A binder for this site has to solve a problem of mixed chemistry. The surface is largely helical, and it sets aromatic and aliphatic side chains among hydroxyls, amides and charges. Covering the greasy groups displaces water favorably, but any polar group buried along the way needs a new partner. The target is a protein from Alicyclobacillus annotated as a serine/threonine kinase, possibly just one domain of it, and the binder is an 83-residue helical minibinder.

Target sequence: MMDASVQTAQCPGCGLTMPKQQISLTYSYNASEECYEKYSELTAYTLSHTGDDFIYQHVVDAYASQHSGNGMKSITTAFALIGLYYAVEHGFNGKQVQRVHTLLGRLKYPWDTLSLPQRSYSVTVMDVLNKPSGDKRDAMIREWMLDVWGCWSHQYAWVRSVCQGLLG

Starting binder: NKLKKDIKEAIKMAEDIIEDIDKGKSVEIMKRKMDKLIVQLEKIKEALGVKYNGIKKLLESSKGNKYMAKRDLEVLINLLKKL

The two are predicted to dock like this:
């Protein structure tokens, strides 16, 4: 229960409600400033752990997919969803997903405007940050990816078709 | 004082690259400016600490793609503002 004297803001992407803050951040996401600031904390965490898995890539794809909409270009949503697809359905680690994005970035493809999920998300960036650093947090990042990917089920056929056509 | 100046320069360089991307400037211009930014980050390596190698690797991987570069530069700018 928040203090009655504190104003709150709800993130338009994931629904996370937090006390309002005056934050001056640069971002191109359908997100509240407060939510994006927590995403910034999470990316910083992943950049301190630059192992072969490159979990940073999974965080950016989950966040961009979850915060698609106002202020985000179609290519960003498309790349994020394709990243989640390979991570969740093909077991790709972050380096392998990054390579997929590099290949896709060389293409002149007219990326579709995708319809947003109608389902509510169950996991937010705060659920991830609330886990202790290390294995528990990294496991929660996986749960977050699964929740976000699950909410995009109406676009699975599109993602699979595009990836088969462009990458084989 | 020197550190703060070097951090502000890195932020300015990253913001300049994002502006070029938004204006549709060439990938070759972006690559050159990204290389200069990577050199600038060496001046603040100690302040970046354990994150330095991750950031350098990230920028090296993204510098050839406008979408990847803009995404990663936004992360960098916000990280630098907290130093």

Every structure and every change in binding described here comes from calculation, not from experiment. Each step makes one or more mutations in the template, meaning the best design so far, and is judged against it.

Step 1 is G54N, in the binder's third helix, where glycine only grazes the target's Leu47 and Thr50. The mutation is predicted to improve binding. Asn54 lies against the target's Leu47 and hydrogen bonds to the backbone of Leu47 and His49. Elsewhere, the binder's Arg71 gains a hydrogen bond to the target's His101, while its Ser61 loses one to Gln98. The likely benefit is that a small polar side chain reaches backbone groups that glycine cannot. G54N enters the template.

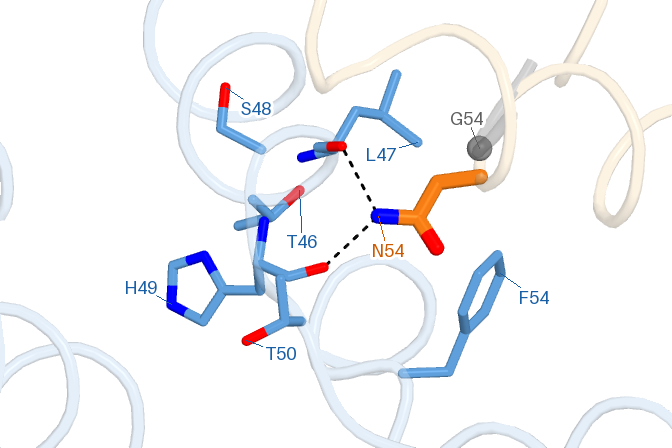
G54N near the target's Leu47, His49 and Thr50, with the old residue in gray, the new one in orange and the target's residues in blue. In every panel, a dashed line is a polar contact in that particular model; the text follows the consensus of the predictions, so the two can differ.

Step 2 is L58N+R71Y+N78M. Leu58, in helix 3, rests on the target's Phe54 and Tyr56. In helix 4, Arg71 touches the target's Val60 and hydrogen bonds to Gln57 and His101, and Asn78 meets its Leu25. The variant is far less likely to bind, by the model. No reliable placement emerges, so its contacts cannot be read. Losing both a hydrophobic contact and arginine's hydrogen bonds could be costly, but the blame cannot be divided.

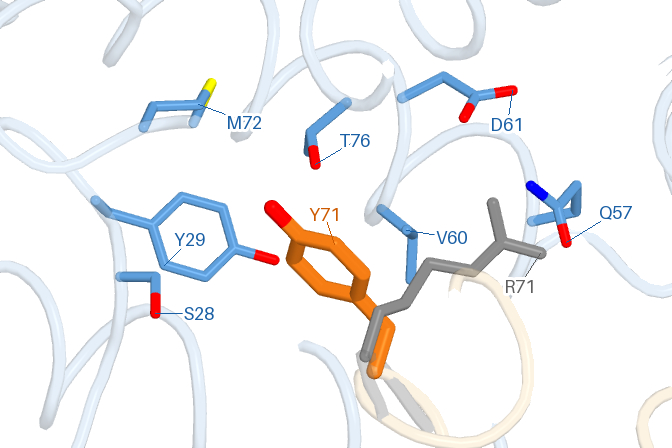
R71Y, laid onto the earlier design's pose, near the target's Gln57, Val60 and Asp61.

Step 3 tries S61M in helix 3, where serine is at the margin of the target's Gln98 and Thr102. Predicted binding is essentially unchanged. Methionine reaches Gln98, but laying a flexible hydrophobic chain against a polar amide apparently earns little.

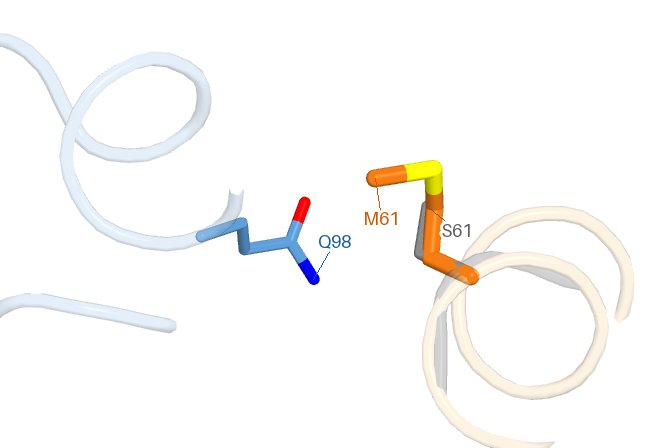
S61M beside the target's Gln98.

Step 4 combines K57Q+L58Y+E74S. Lys57 has no lasting contact, Leu58 sits on the target's Phe54 and Tyr56, and Glu74, in helix 4, leans on its Tyr27. This combination underperforms in silico. Gln57 meets the target's Phe54 and hydrogen bonds to Gln98, and Tyr58 adds contact with Leu47, but Ser74 falls away from Tyr27. The binder's Arg71 also loses its bond to His101. The cause is unresolved, though added contacts evidently do not guarantee a better prediction.

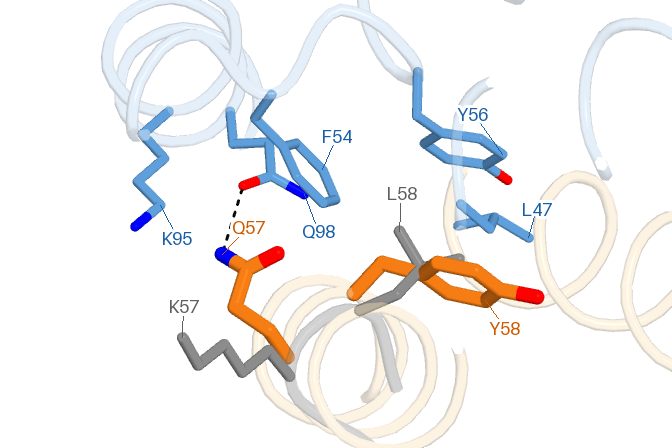
L58Y and K57Q with the target's Leu47, Phe54, Tyr56 and Gln98.

Step 5 makes L58F alone, replacing the leucine that lies on the target's Phe54 and Tyr56. The calculation has no real preference. Phenylalanine keeps both partners and also reaches Leu47. An aromatic ring therefore fits here, although leucine seems to supply enough hydrophobic surface already.

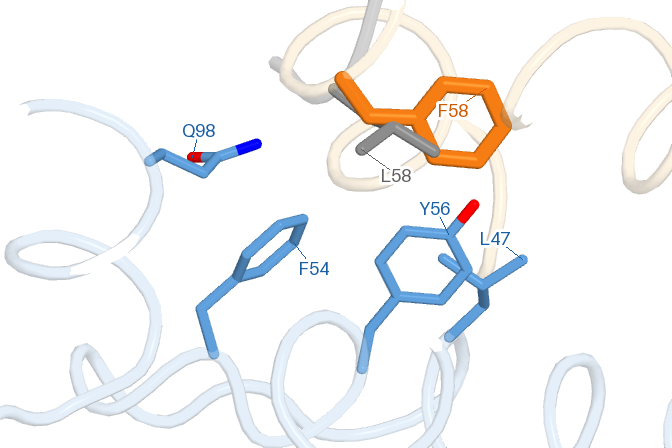
L58F among the target's Leu47, Phe54 and Tyr56.

Step 6 is K51D+N65S+V75I. Lys51, in helix 3, runs along the target's Ala44, Leu47 and Ser48, hydrogen bonding to the serine. Asn65, in a loop, skims the target's Phe79, His101 and Gly105, while Val75, in helix 4, sits against its Tyr39, Thr43 and Tyr56. The result is a much poorer predicted binder. Asp51 keeps only the hydrogen bond, Ser65 hardly engages, Ile75 loses Tyr39, and the binder's Asn54 lets go of the His49 backbone. A carboxylate near nonpolar surface or crowding by isoleucine could be responsible, but neither is tested alone.

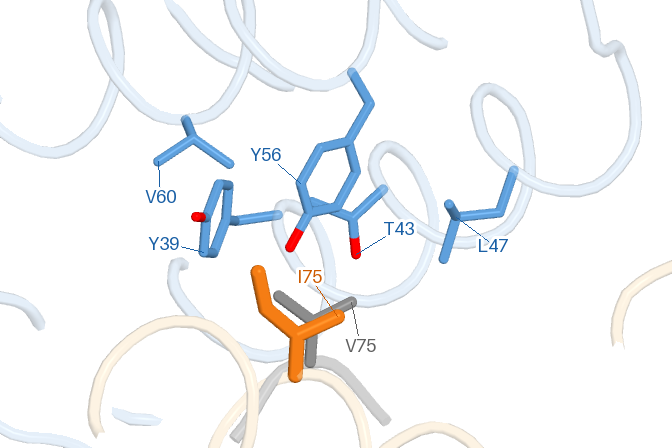
V75I with the target's Tyr39, Thr43 and Tyr56.

Step 7 introduces N54S+K57Y+K70Q. Asn54 holds the target's backbone at Leu47 and His49, Lys57 is free, and Lys70, in helix 4, just brushes the target's Ser28. Variant and template perform about equally in silico. Ser54 retains the bond to Leu47 only. Tyr57 contacts the target's Phe54 and Lys95 and bonds to Gln98, and Gln70 bonds to its Lys73. Serine may do much of asparagine's job, or the other mutations may compensate.

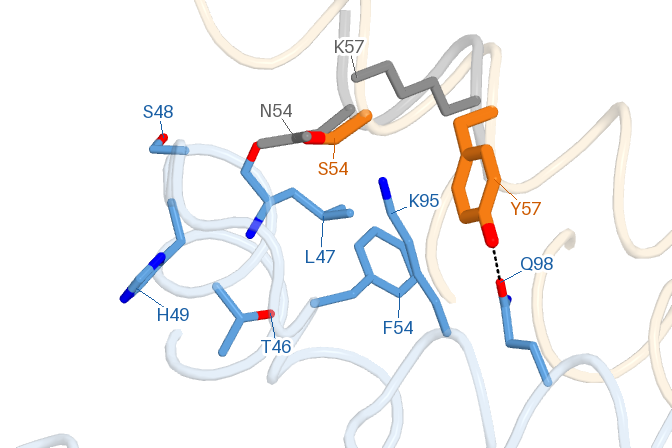
N54S and K57Y near the target's Leu47, His49, Phe54, Lys95 and Gln98.

Step 8 is D72R, in helix 4, where aspartate lies against the target's Tyr56 and hydrogen bonds to it. The calculation strongly disfavors the mutation. Arg72 makes only glancing contact with the target's Tyr56, Gln57 and Gln98, and the binder's neighboring Arg71 loses Val60 and His101. A short carboxylate is a good acceptor for a tyrosine hydroxyl. Arginine is long, positive and a donor, so it probably cannot fill that role.

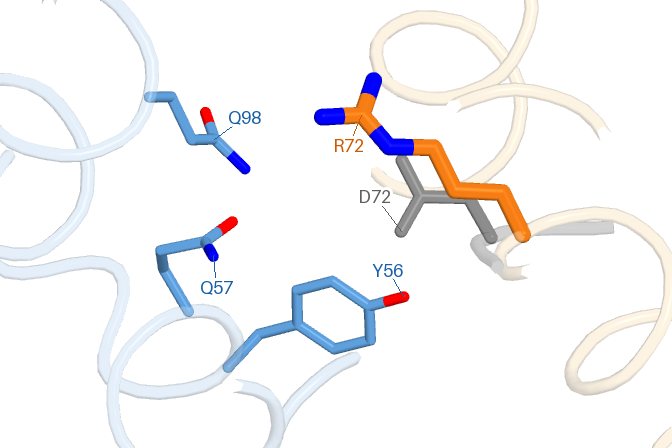
D72R beside the target's Tyr56, Gln57 and Gln98.

Step 9 makes N54H+D72W+N78M, replacing the residues that engage, respectively, the target's Leu47 and His49 backbone, its Tyr56 and its Leu25. These mutations are predicted to impair binding severely. All find surface to touch on the target: His54 at Leu47, Thr50 and Tyr56, Trp72 at Tyr56 and Val60, and Met78 at Tyr36, Tyr39 and Ser40. However, the hydrogen bonds from binder positions 54 and 72 vanish, and Leu58 and Val75 each lose an aromatic partner. Bulk seems a poor substitute for well-placed polar groups, though no single mutation can be blamed.

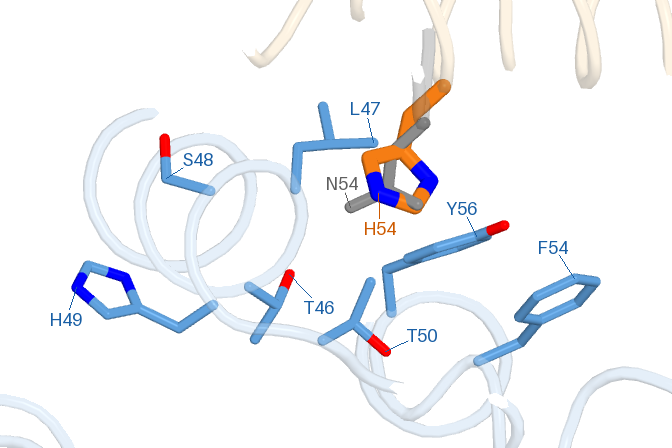
N54H near the target's Leu47, His49, Thr50 and Tyr56.

Step 10 is N53K+N65S+E74G. Asn53, in helix 3, is out of contact, Asn65 lies at the fringe of the target's Phe79, His101 and Gly105, and Glu74 touches its Tyr27. By the model, binding is about as likely as before. Ser65 settles against the target's Gly105, while Lys53 and Gly74 have no steady partner. The Tyr27 contact thus looks dispensable, and N65S becomes a less likely cause of the loss in step 6.

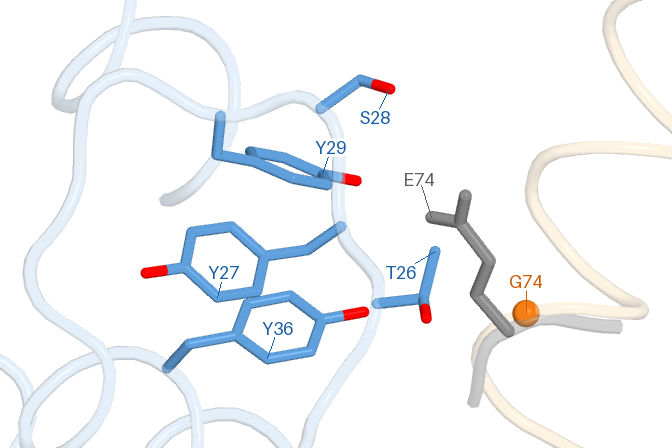
E74G near the target's Thr26, Tyr27, Ser28 and Tyr36.

Step 11 tests K51A+I55V+K81L. Lys51 spans the target's Ala44, Leu47 and Ser48, whereas Ile55 in helix 3 and Lys81 in helix 4 only approach its Leu47 and Ser24, respectively. The prediction hardly moves. Ala51 keeps just Leu47, Val55 stays marginal and Leu81 is out of contact, while the binder's Asn78 and Lys82 pick up the target's Ser40. Lysine seems unnecessary at position 51, so its removal alone probably does not explain step 6.

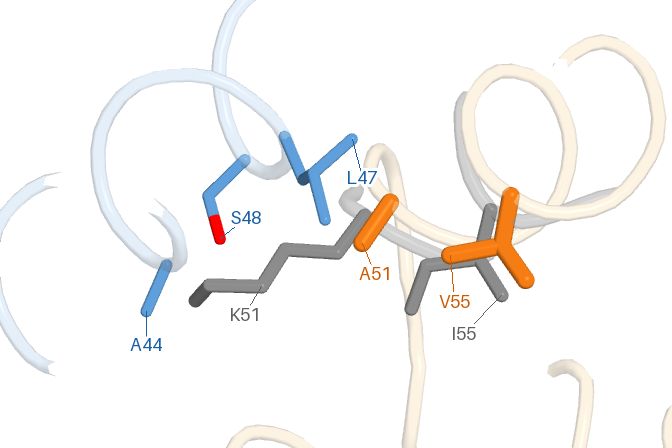
K51A and I55V with the target's Ala44, Leu47 and Ser48.

Step 12 uses E74D to shorten the glutamate that leans on the target's Tyr27. This neither improves nor impairs predicted binding. Aspartate gives up Tyr27 and only skirts Thr26 and Tyr36, which supports the view that this side chain contributes little.

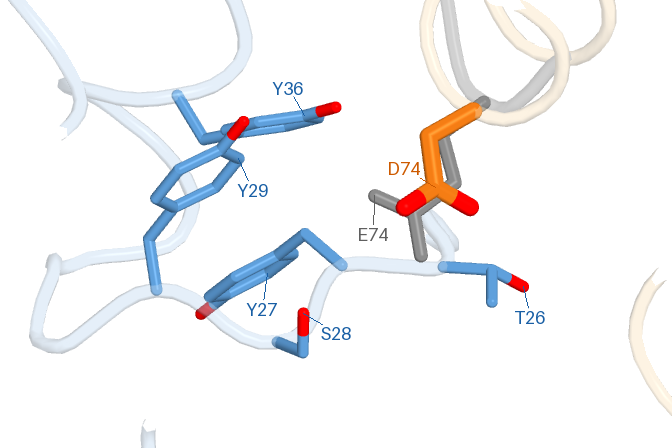
E74D near the target's Thr26, Tyr27 and Tyr36.

Step 13 is M68I, in helix 4, where methionine lies on the target's His101. The variant is a comparable predicted binder. Isoleucine keeps His101 and adds Phe79, so either hydrophobic shape seems to serve. The binder's Ser61 regains its bond to the target's Gln98 as Arg71 loses its bond to His101, suggesting that the latter is not essential.

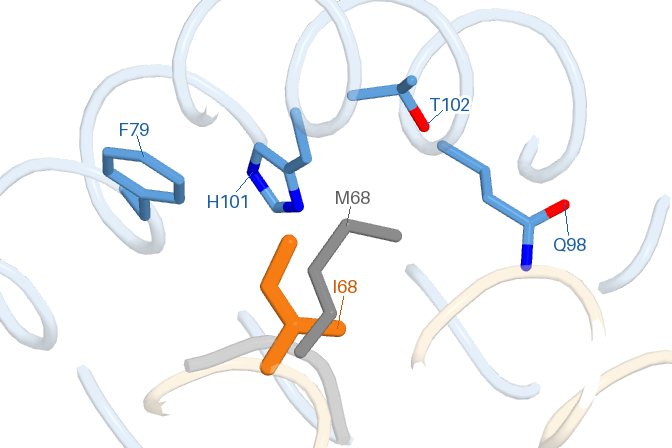
M68I with the target's Phe79, His101 and Thr102.

Step 14 makes D72S at the aspartate bonded to the target's Tyr56. The variant is less likely to bind, by the model. Serine scarcely reaches the tyrosine, and the binder's Arg71 again loses Val60 and His101. Being small and polar is evidently insufficient. Serine, arginine and tryptophan all forfeit the Tyr56 hydrogen bond, which suggests that aspartate's reach and accepting group both matter.

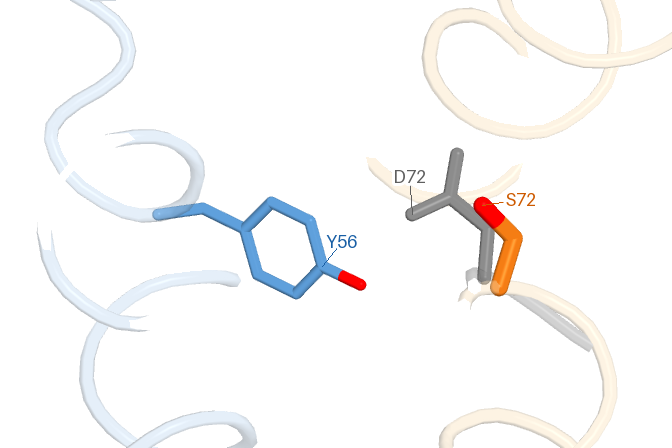
D72S beside the target's Tyr56.

Step 15 is Y67H+E74G+V75P, all in helix 4. Tyr67 touches the target's Ile75, Glu74 its Tyr27, and Val75 its Tyr39, Thr43 and Tyr56. This variant outperforms the template in silico. His67 keeps Ile75, adds Thr76 and Phe79, and hydrogen bonds to Thr76. Pro75 keeps Tyr39 and Thr43 but not Tyr56, and Gly74 is nearly out of contact. The binder's Met68, Lys70 and Asn78 also gain the target's Thr102, Ser28 and Ser40, respectively.

Proline and glycine usually destabilize helices, but here they may let the helix seat differently while the smaller ring at 67 finds a polar partner. The credit belongs to the set, and all three mutations join G54N in the template.

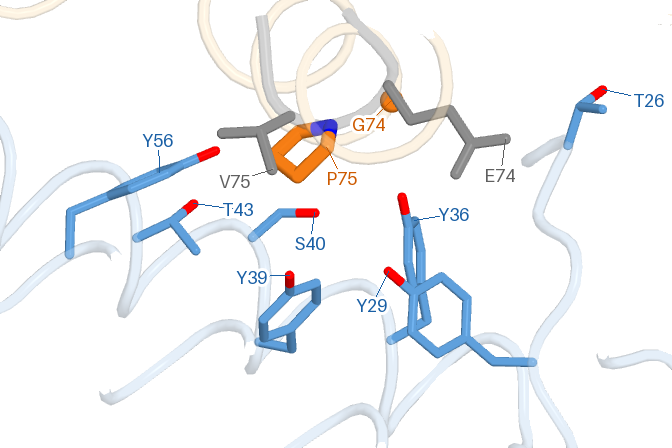
V75P and E74G near the target's Tyr36, Tyr39, Thr43 and Tyr56.

Step 16 combines V50P+K51M+S61I. Val50, in a loop, touches the target's Ser48, Lys51 covers its Ala44, Leu47 and Ser48, and Ser61 now hydrogen bonds to its Gln98. The calculation rates the variant level with the template. Pro50 and Met51 preserve the packing, though the bond to Ser48 is gone, and Ile61 largely withdraws from Gln98. Neither hydrogen bond appears crucial, and methionine plausibly stands in for lysine's hydrocarbon stem.

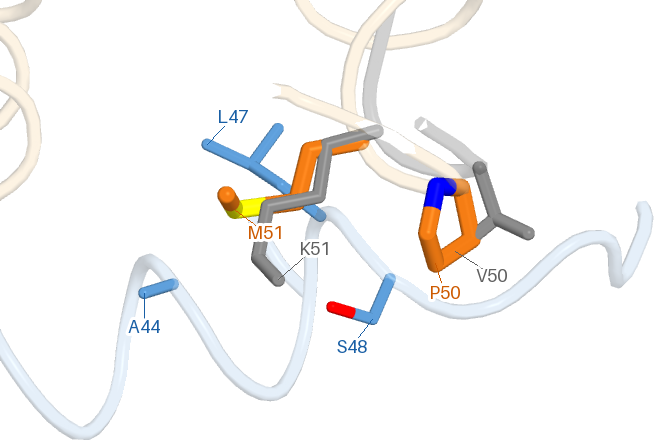
K51M and V50P with the target's Ala44, Leu47 and Ser48.

Step 17 is L3I+K5E+N53K, at two positions in helix 1 and one in helix 3, none in steady contact with the target. Predicted binding stays about the same. The new residues make no lasting contact either, which probably explains why even a charge reversal goes unnoticed.

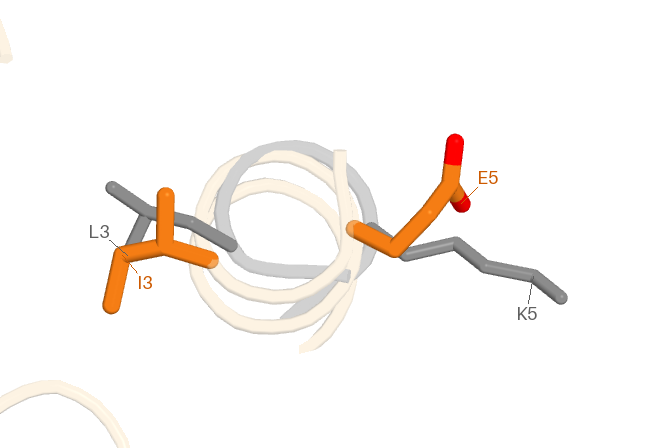
L3I and K5E, with no target residue near enough to be drawn.

Step 18 tries N65Y+N78R+L79I. Asn65 now hydrogen bonds to the target's Gly105 backbone and Asn78 to its Ser40, while Leu79, in helix 4, rests on its Ala44. The variant is neither favored nor disfavored. Tyr65 lies along the target's Thr102, Gly105 and Arg106, Arg78 touches Leu25 and Ser40 and forms a salt bridge with Glu37, and Ile79 keeps Ala44. Both asparagine hydrogen bonds disappear, as does the bond from the binder's His67 to Thr76, so gains and losses may cancel.

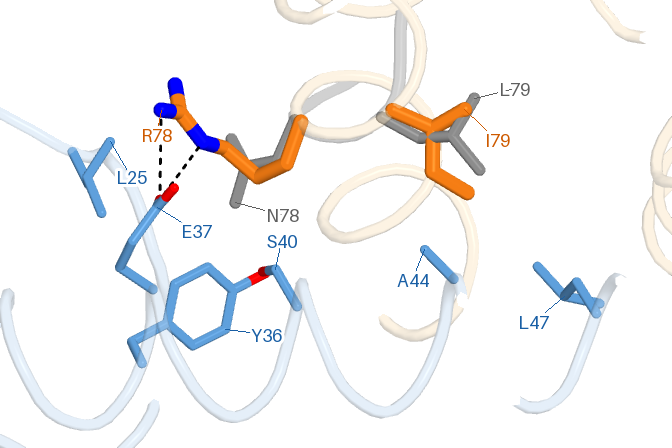
N78R and L79I near the target's Leu25, Glu37, Ser40 and Ala44.

The best design overall is the template from step 15, which carries G54N+Y67H+E74G+V75P. It is a better predicted binder than the starting design, and its interface is modelled with confidence.

Final binder: NKLKKDIKEAIKMAEDIIEDIDKGKSVEIMKRKMDKLIVQLEKIKEALGVKYNNIKKLLESSKGNKHMAKRDLGPLINLLKKL

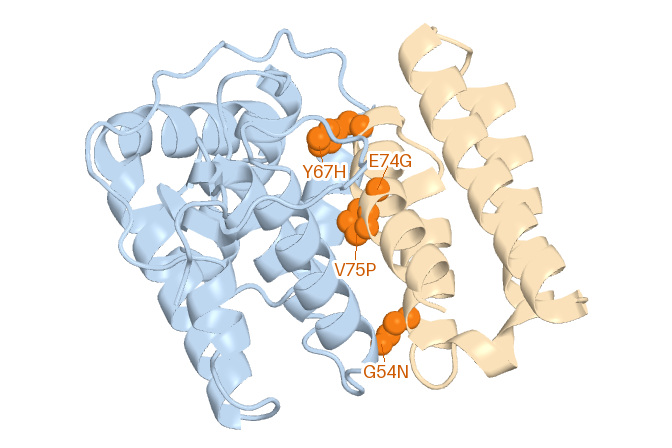
The whole final complex, with the target in pale blue, the binder in pale orange and the side chains that differ from the start as orange spheres.

For this target, the predictions favor short, well-placed polar groups beside modest hydrophobic contacts on the binder's third and fourth helices. The clearest cases are aspartate at binder position 72, paired with the target's Tyr56, and a small hydrogen-bonding residue at 54, facing the backbone around its Leu47. Position 58 suits leucine or phenylalanine against the target's Phe54 and Tyr56, and 68 suits methionine or isoleucine against its His101. His67, Gly74 and Pro75 are favored as a set, with the histidine at the target's Thr76 and the proline on its Tyr39 and Thr43. The binder's Arg71 on Val60 and Lys82 paired with Glu37 are reasonable to keep, though neither is tested alone.

Binder positions 51, 61, 65 and 74 accept several side chains, and extra contacts at the edges bring no clear predicted gain. The calculations argue most directly against replacing Asp72. They also advise caution with polar residues at 58, tyrosine at 71, histidine at 54, aspartate at 51, isoleucine at 75 and methionine at 78, although these appear only within disfavored combinations.